The target was a putative transcriptional regulatory protein of the ArsR family, from Pseudomonadota.

Target sequence: MEISHAVAALGALAQQTRLRVFRLLITEGAKGLPATEIAARLGVRRNLMSAHLRALHQAGLSISRREGRQIYHAVDVAAVRHLLTFLVQDCCQGNADQCASLLNDILPLTGCKGEASMGQELLN

Starting minibinder sequence: SEALEEALDDMVEHLMDLMDEYGIAESEEAIINRFSNVADEFYEVYDALEKAEEEGGEDAGELAERTAELGEELKRVHREIVIIYKRRANQ

Here is the predicted structure of the unmutated complex.
Amino acid sequence: MEISHAVAALGALAQQTRLRVFRLLITEGAKGLPATEIAARLGVRRNLMSAHLRALHQAGLSISRREGRQIYHAVDVAAVRHLLTFLVQDCCQGNADQCASLLNDILPLTGCKGEASMGQELLN
Amino acid sequence: SEALEEALDDMVEHLMDLMDEYGIAESEEAIINRFSNVADEFYEVYDALEKAEEEGGEDAGELAERTAELGEELKRVHREIVIIYKRRANQ
């Protein structure tokens, strides 16, 4: 991921409603939600929610899929992984104790070496 | 205030059209976020104003003034966004 792509993603999240949309869609997983449901849950007018979702999509943070007559929006998990990797990728090379502490606080089931074990926890 | 709501709806739709045609450049993120922040507040205050007017709420006058202030700020920010995109379209 290039720094310009990271800046675009962070810029899109640097707005209160878009951050709330992002956090809501994270909990919905790959299924996502239609724009009308997102707007209803957050109490945001439908046209303004469409603009917020458009900005998240153009920043590469969300994907959409058609299911029948509705378009569902979900977080692009691969894009989020690339962003988080970009932000912390050199952590373990510089200060291993500080890096391990940070990663354990963010993802307490993993750690610097435990990225693959996240899937095993979800299967239980 | 209904005319003001309709004007805001038009500005939001126009912004979406600009974003679809030109994308969002790095230099445009801050002004678009500023528009987003003011628009979010406008609809919250406007909905509160409608409720106060229907139910006889005590704050209707204050809410109407705030709605008007936010509407003027939105027009200002929208105009700036349009200028920015016109410059980029001419390059």
């Amino acid at each position: 991921m290039e720094i310009s792509h990271a800046v675009a993603a962070l810029g899109a999240l640097a707005q209160q409603t878009r951050l709330r949309v992002f956090r809501l869609l994270i909990t919905e997983g790959a299924k996502g939600l239609p724009a009308t449901e997102i707007a209803a849950r957050l109490g945001v007018r439908r046209n303004l929610m469409s603009a917020h979702l458009r900005a998240l999509h153009q920043a590469g943070l969300s994907i959409s899929r058609r299911e029948g007559r509705q378009i569902y929006h979900a977080v692009d998990v691969a894009a989020v992984r690339h962003l988080l990797t970009f932000l912390v990728q050199d952590c373990c090379q510089g200060n291993a104790d500080q890096c391990a502490s940070l990663l354990n606080d963010i993802l307490p089931l993993t750690g610097c070496k435990g990225e693959a074990s996240m899937g095993q926890e979800l299967l239980n | 205030s209904e005319a003001l709501e309709e004007a805001l709806d038009d500005m939001v739709e126009h912004l979406m059209d600009l974003m679809d045609e030109y994308g969002i450049a790095e230099s445009e993120e801050a002004i678009i976020n500023r528009f987003s922040n003011v628009a979010d507040e406008f609809y919250e205050v406007y909905d509160a104003l409608e409720k106060a007017e229907e139910e006889g709420g005590e704050d209707a006058g204050e809410l109407a003034e705030r709605t008007a202030e936010l509407g003027e700020e939105l027009k200002r920010v929208h105009r700036e966004i349009v200028i920015i995109y016109k410059r980029r379209a001419n390059q």

All structures, and every verdict on whether a substitution strengthened, weakened or preserved binding, were computed rather than measured.

In round 1, D40E, on the binder's second helix, was expected to make little difference. Aspartate had hydrogen-bonded to the target's Q15, T17 and H52, and glutamate kept the same partners. This polar patch apparently had room for an extra methylene behind the carboxylate. The starting design remained the reference, the best design so far.

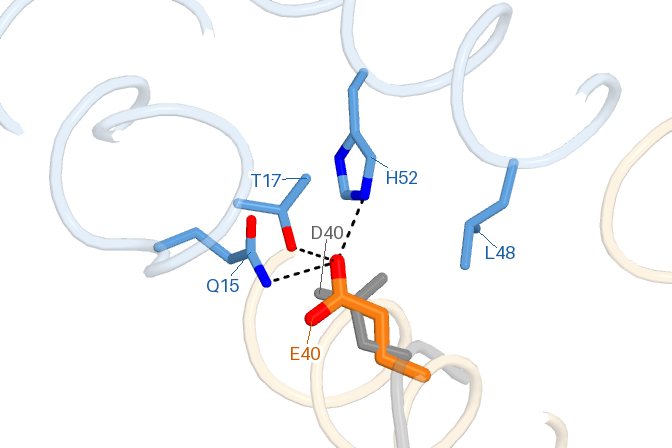
D40E, with the old side chain in gray, the new one in orange, and target residues Q15, T17, L48 and H52 in blue. Throughout, dashed lines are the polar contacts of just the one model drawn; a bond that most other predictions lack is treated as absent in the text.

Round 2 tried D40V, which was expected to hurt badly. Where aspartate had engaged the target's Q15, T17 and H52, the valine variant could not be placed reliably on the target at all. Valine's side chain cannot form hydrogen bonds, so the contrast with glutamate suggested that the carboxylate mattered more than its exact reach.

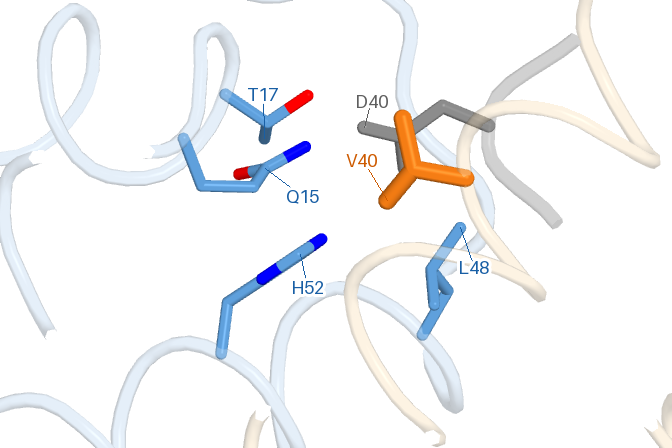
D40V, shown with target residues Q15, T17, L48 and H52.

E29D, in round 3, was also expected to hurt severely. The glutamate, on the second helix, had only grazed the target's V7, A8 and G11, yet shortening it left no dependable model of the complex. Reach may have mattered, but such faint contacts did not explain so large a loss.

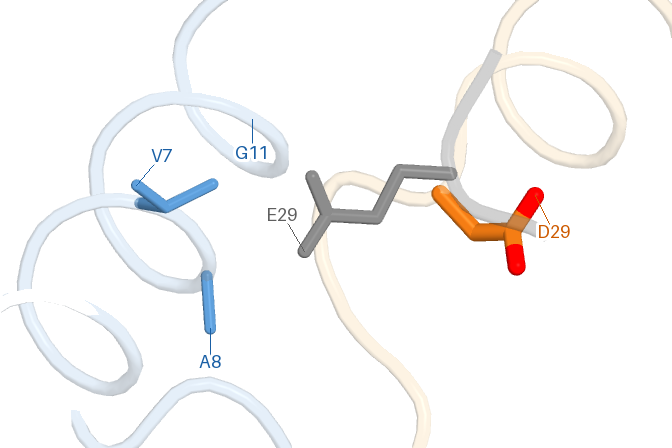
E29D laid onto the reference pose, beside target residues V7, A8 and G11.

Round 4 brought Y43M, expected neither to help nor to hurt. The second-helix tyrosine had rested against the target's R45 and L48 and hydrogen-bonded to its N47. Methionine kept only the R45 contact, while the binder's E5 gained packing against that same arginine, perhaps offsetting the losses. The reference kept tyrosine.

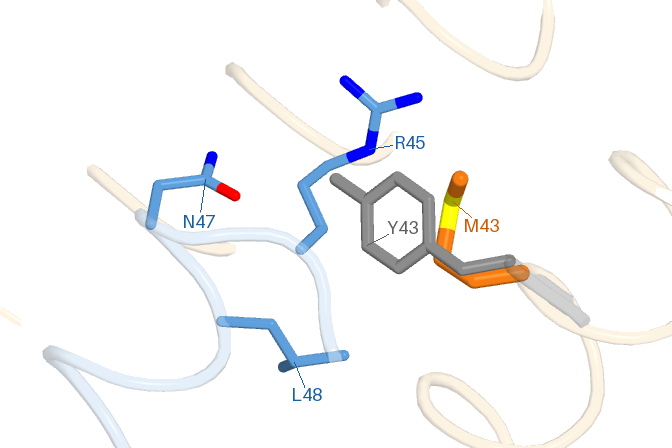
Y43M, with target residues R45, N47 and L48.

In round 5, E26G was expected to help. The glutamate, near the start of the second helix, had leaned against the target's V7, whereas glycine made no lasting target contact. Removing a charge from beside a hydrophobic side chain may have been favorable, or glycine may have eased the neighboring turn; the contacts alone did not settle it. This variant became the reference.

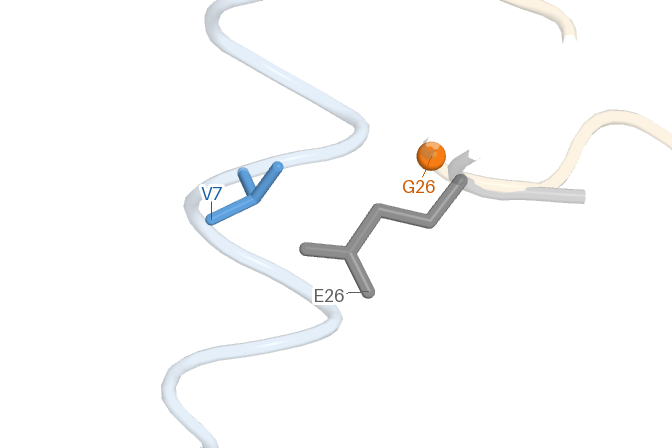
E26G, next to target residue V7.

Round 6 added V12Y on the first helix, and it was expected to hurt greatly. Valine had fitted against the target's N47 and L48, while tyrosine lay against L48 and A51. Elsewhere, the binder's I24 lost contact with target A55, and the binder's A39 with target L48. The large ring probably wedged the surfaces apart, spoiling packing well beyond its own position.

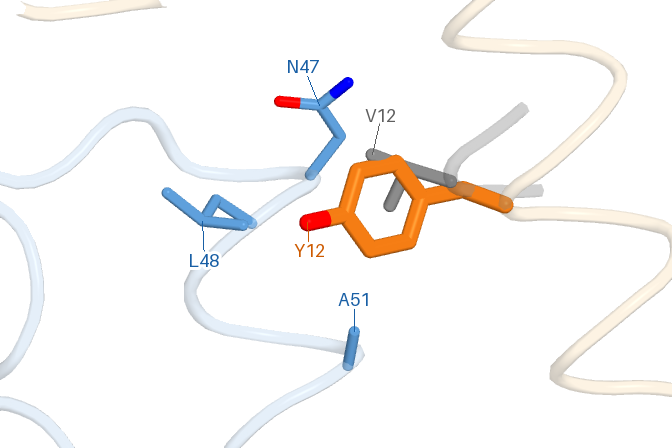
V12Y, among target residues N47, L48 and A51.

N37H, the substitution in round 7, was expected to hurt. Asparagine on the second helix had hydrogen-bonded to the target's Q15, but histidine merely brushed Q15 and Q16. Although histidine can form hydrogen bonds, its ring presumably held the polar atoms in unsuitable places. New packing between the binder's M19 and target A51 did not make up the difference.

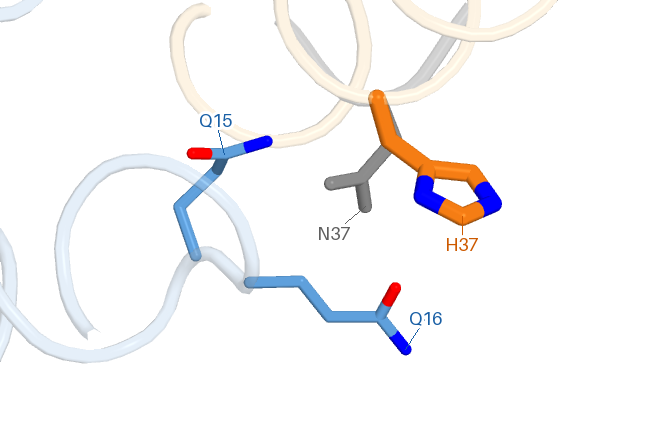
N37H, near target residues Q15 and Q16.

For round 8, the first helix received D9L, which was expected to hurt considerably. The aspartate's hydrogen bond to target N47 disappeared, and the binder settled into a different pose, with leucine against the target's S50, A51 and R54 and a backbone hydrogen bond to R54. The aspartate had probably helped set the binder's alignment, and fresh contacts in another arrangement were a poor exchange.

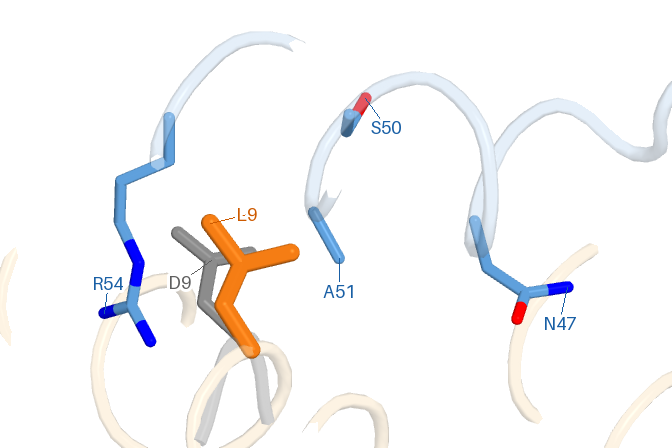
D9L, with the old binder laid onto the new pose beside target residues N47, S50, A51 and R54.

Round 9 tested N33I, and this too was expected to hurt badly. From the second helix, asparagine had hydrogen-bonded to the backbone of the target's G11 and A14 and to its R18, while lying against Q15. Isoleucine offered only packing against A14 and Q15. A hydrocarbon in place of the amide likely left these target polar groups covered but without partners.

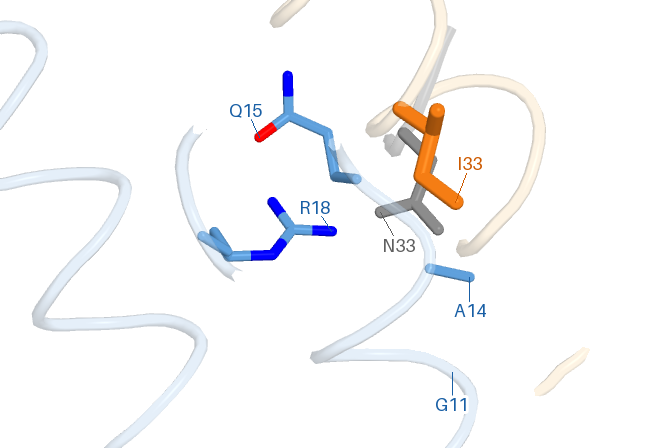
N33I, with target residues G11, A14, Q15 and R18.

In round 10, G23T was expected to hurt. In the loop joining the binder's first two helices, glycine and threonine alike scarcely reached the target's Q58, but with threonine the binder's neighboring I24 lost its contact with target A55. Glycine allows backbone angles that a branched residue resists, so the substitution may have reshaped the loop.

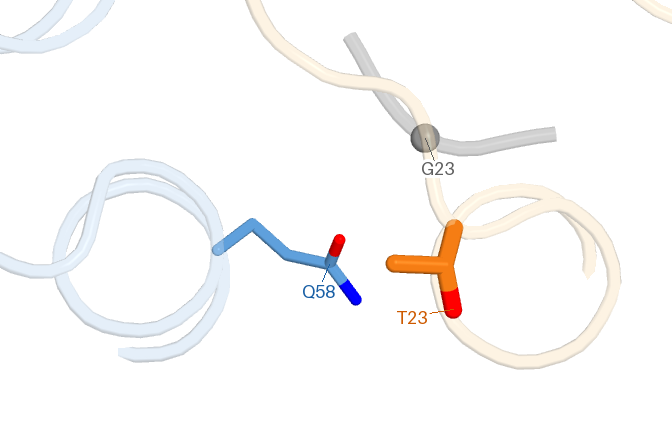
G23T, beside target residue Q58.

V12I, in round 11, was expected to leave binding about the same. Isoleucine sat against the target's N47 and L48 just as valine had. Set beside the tyrosine result, this suggested that the site accepted a slightly larger aliphatic group but not a bulky ring. Valine stayed in the reference.

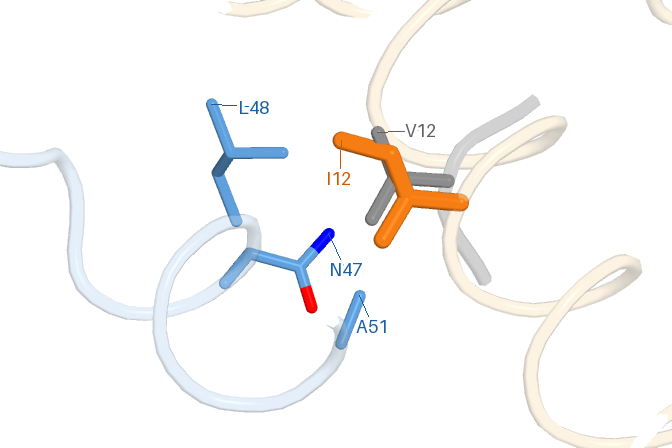
V12I, shown with target residues N47, L48 and A51.

Round 12 introduced E29W, which was expected to help. In the current reference, the glutamate had touched the target's A8 and hydrogen-bonded to its backbone. Tryptophan gave up that bond but spread across the target's A8, G11, A12, A55 and A59. These small helical residues plausibly formed a shallow nonpolar hollow that a broad indole could fill, and that the short, charged aspartate of round 3 could not. The variant, carrying E26G+E29W, became the reference.

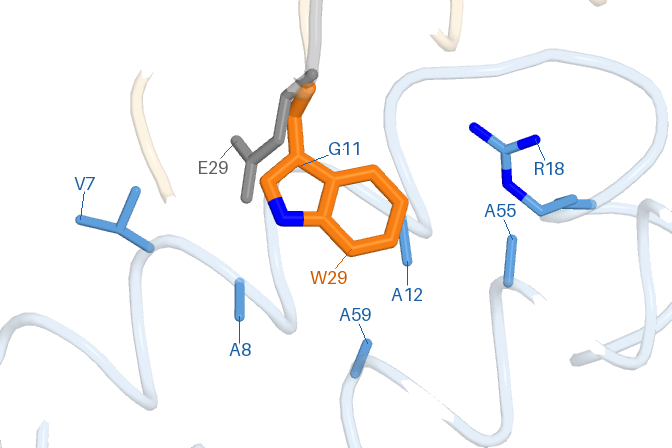
E29W, among target residues V7, A8, G11, A12, R18, A55 and A59.

In round 13, A39F on the second helix was expected to hurt. Phenylalanine met the target's L48, as alanine had, but the binder's Y43, a helical turn away, lost both its hydrogen bond to target N47 and its packing against L48. Crowding was a likely cause. Since Y43M had shed the same contacts with little predicted effect, their loss alone did not explain the outcome.

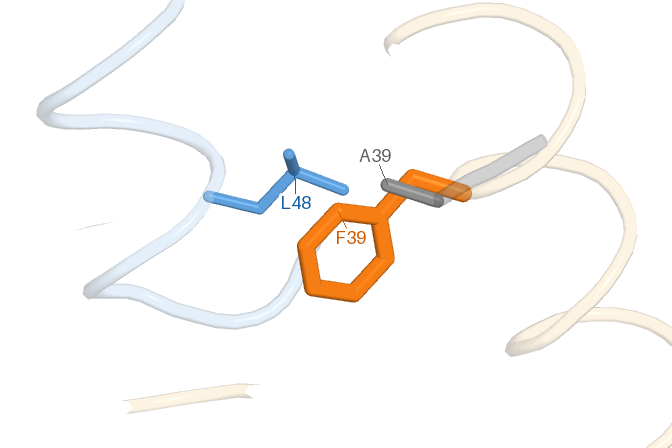
A39F, next to target residue L48.

Round 14 returned to V12I, now alongside the binder's W29, and again it was expected neither to help nor to hurt. Either side chain nestled against the target's N47 and L48, so the tryptophan seemed not to have altered what this site accepted. The reference was unchanged.

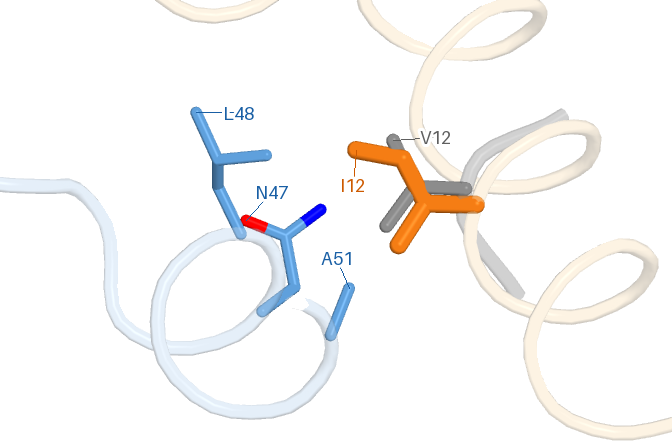
V12I, with target residues N47, L48 and A51 drawn nearby.

Little change was expected from E5D in round 15. Near the start of the first helix, both glutamate and aspartate formed a salt bridge with the target's R45. That long, flexible arginine, set in a loop, could probably adjust to either acid. The substitution was not carried forward.

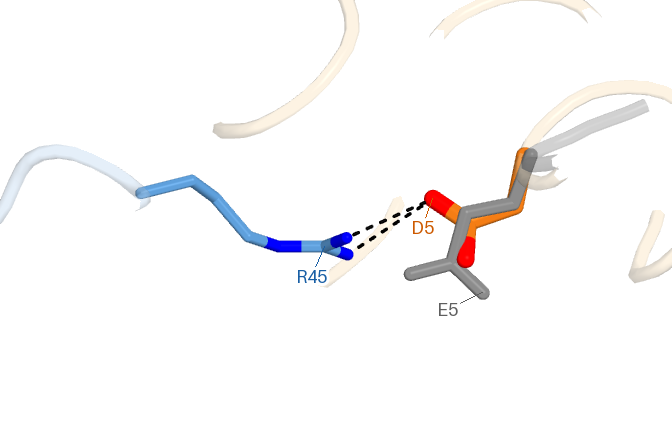
E5D, beside target residue R45.

Round 16 tried Y85I, which was expected to have no appreciable effect. Neither side chain made sustained contact with the target from this position on the third helix. The binder's M19 gained contact with target A55 while the binder's V12 lost contact with target N47, indirect shifts that may have balanced out. The reference kept tyrosine.

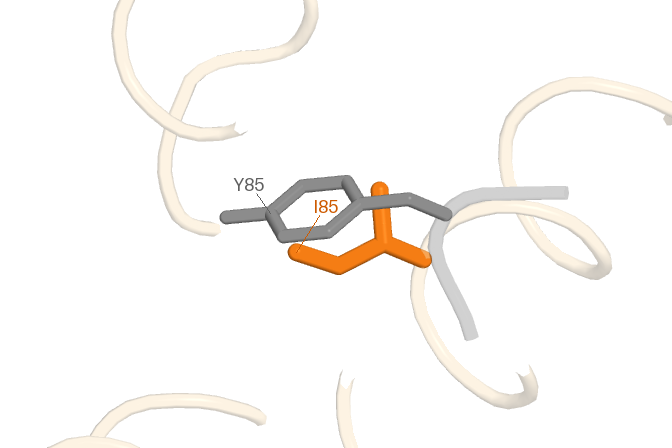
Y85I, with no target residue close enough to be drawn.

The best design overall was the round 12 variant, E26G+E29W. Together, its substitutions were expected to help greatly relative to the start, and its interface was predicted with confidence.

Final sequence: SEALEEALDDMVEHLMDLMDEYGIAGSEWAIINRFSNVADEFYEVYDALEKAEEEGGEDAGELAERTAELGEELKRVHREIVIIYKRRANQ

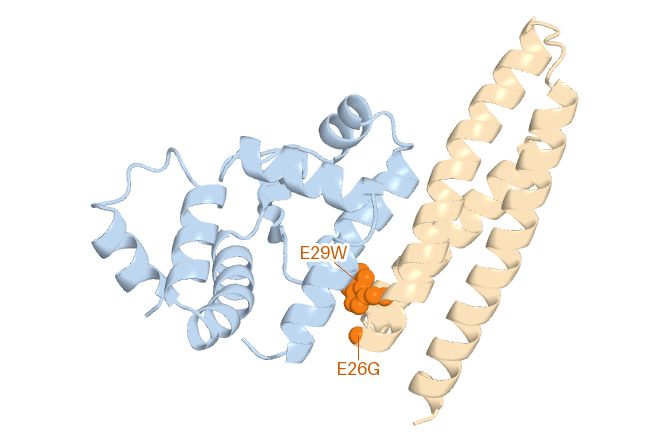
The whole final complex, with the target in pale blue, the binder in pale orange and the side chains that differ from the start as orange spheres.

Against this target, the predictions favored a precise polar center on the binder's second helix. It called for asparagine at 33 to meet the target's R18 and the backbone of G11 and A14, asparagine at 37 for target Q15, and either acid at 40 for target Q15, T17 and H52. The binder's S36, never varied, also bonded to target R18. Beside this center, the predictions preferred tryptophan at binder position 29, over the target's alanine-rich patch, and glycine at positions 23 and 26.

Around the target's N47 and L48, the favored binder residues were aspartate at 9, valine or isoleucine at 12, alanine at 39, and tyrosine or methionine at 43. Either acid served at position 5, opposite target R45. The binder's D47 and D20 formed salt bridges with target R45 and R54 respectively, and its M16, M19 and I24 supplied nonpolar packing, though none of these was tested by substitution. The predictions argued against replacing the hydrogen-bonding groups at binder positions 9, 33 and 40 with hydrocarbons, putting rings at 12, 37 or 39, shortening the acid at 29, and placing threonine in the loop at 23.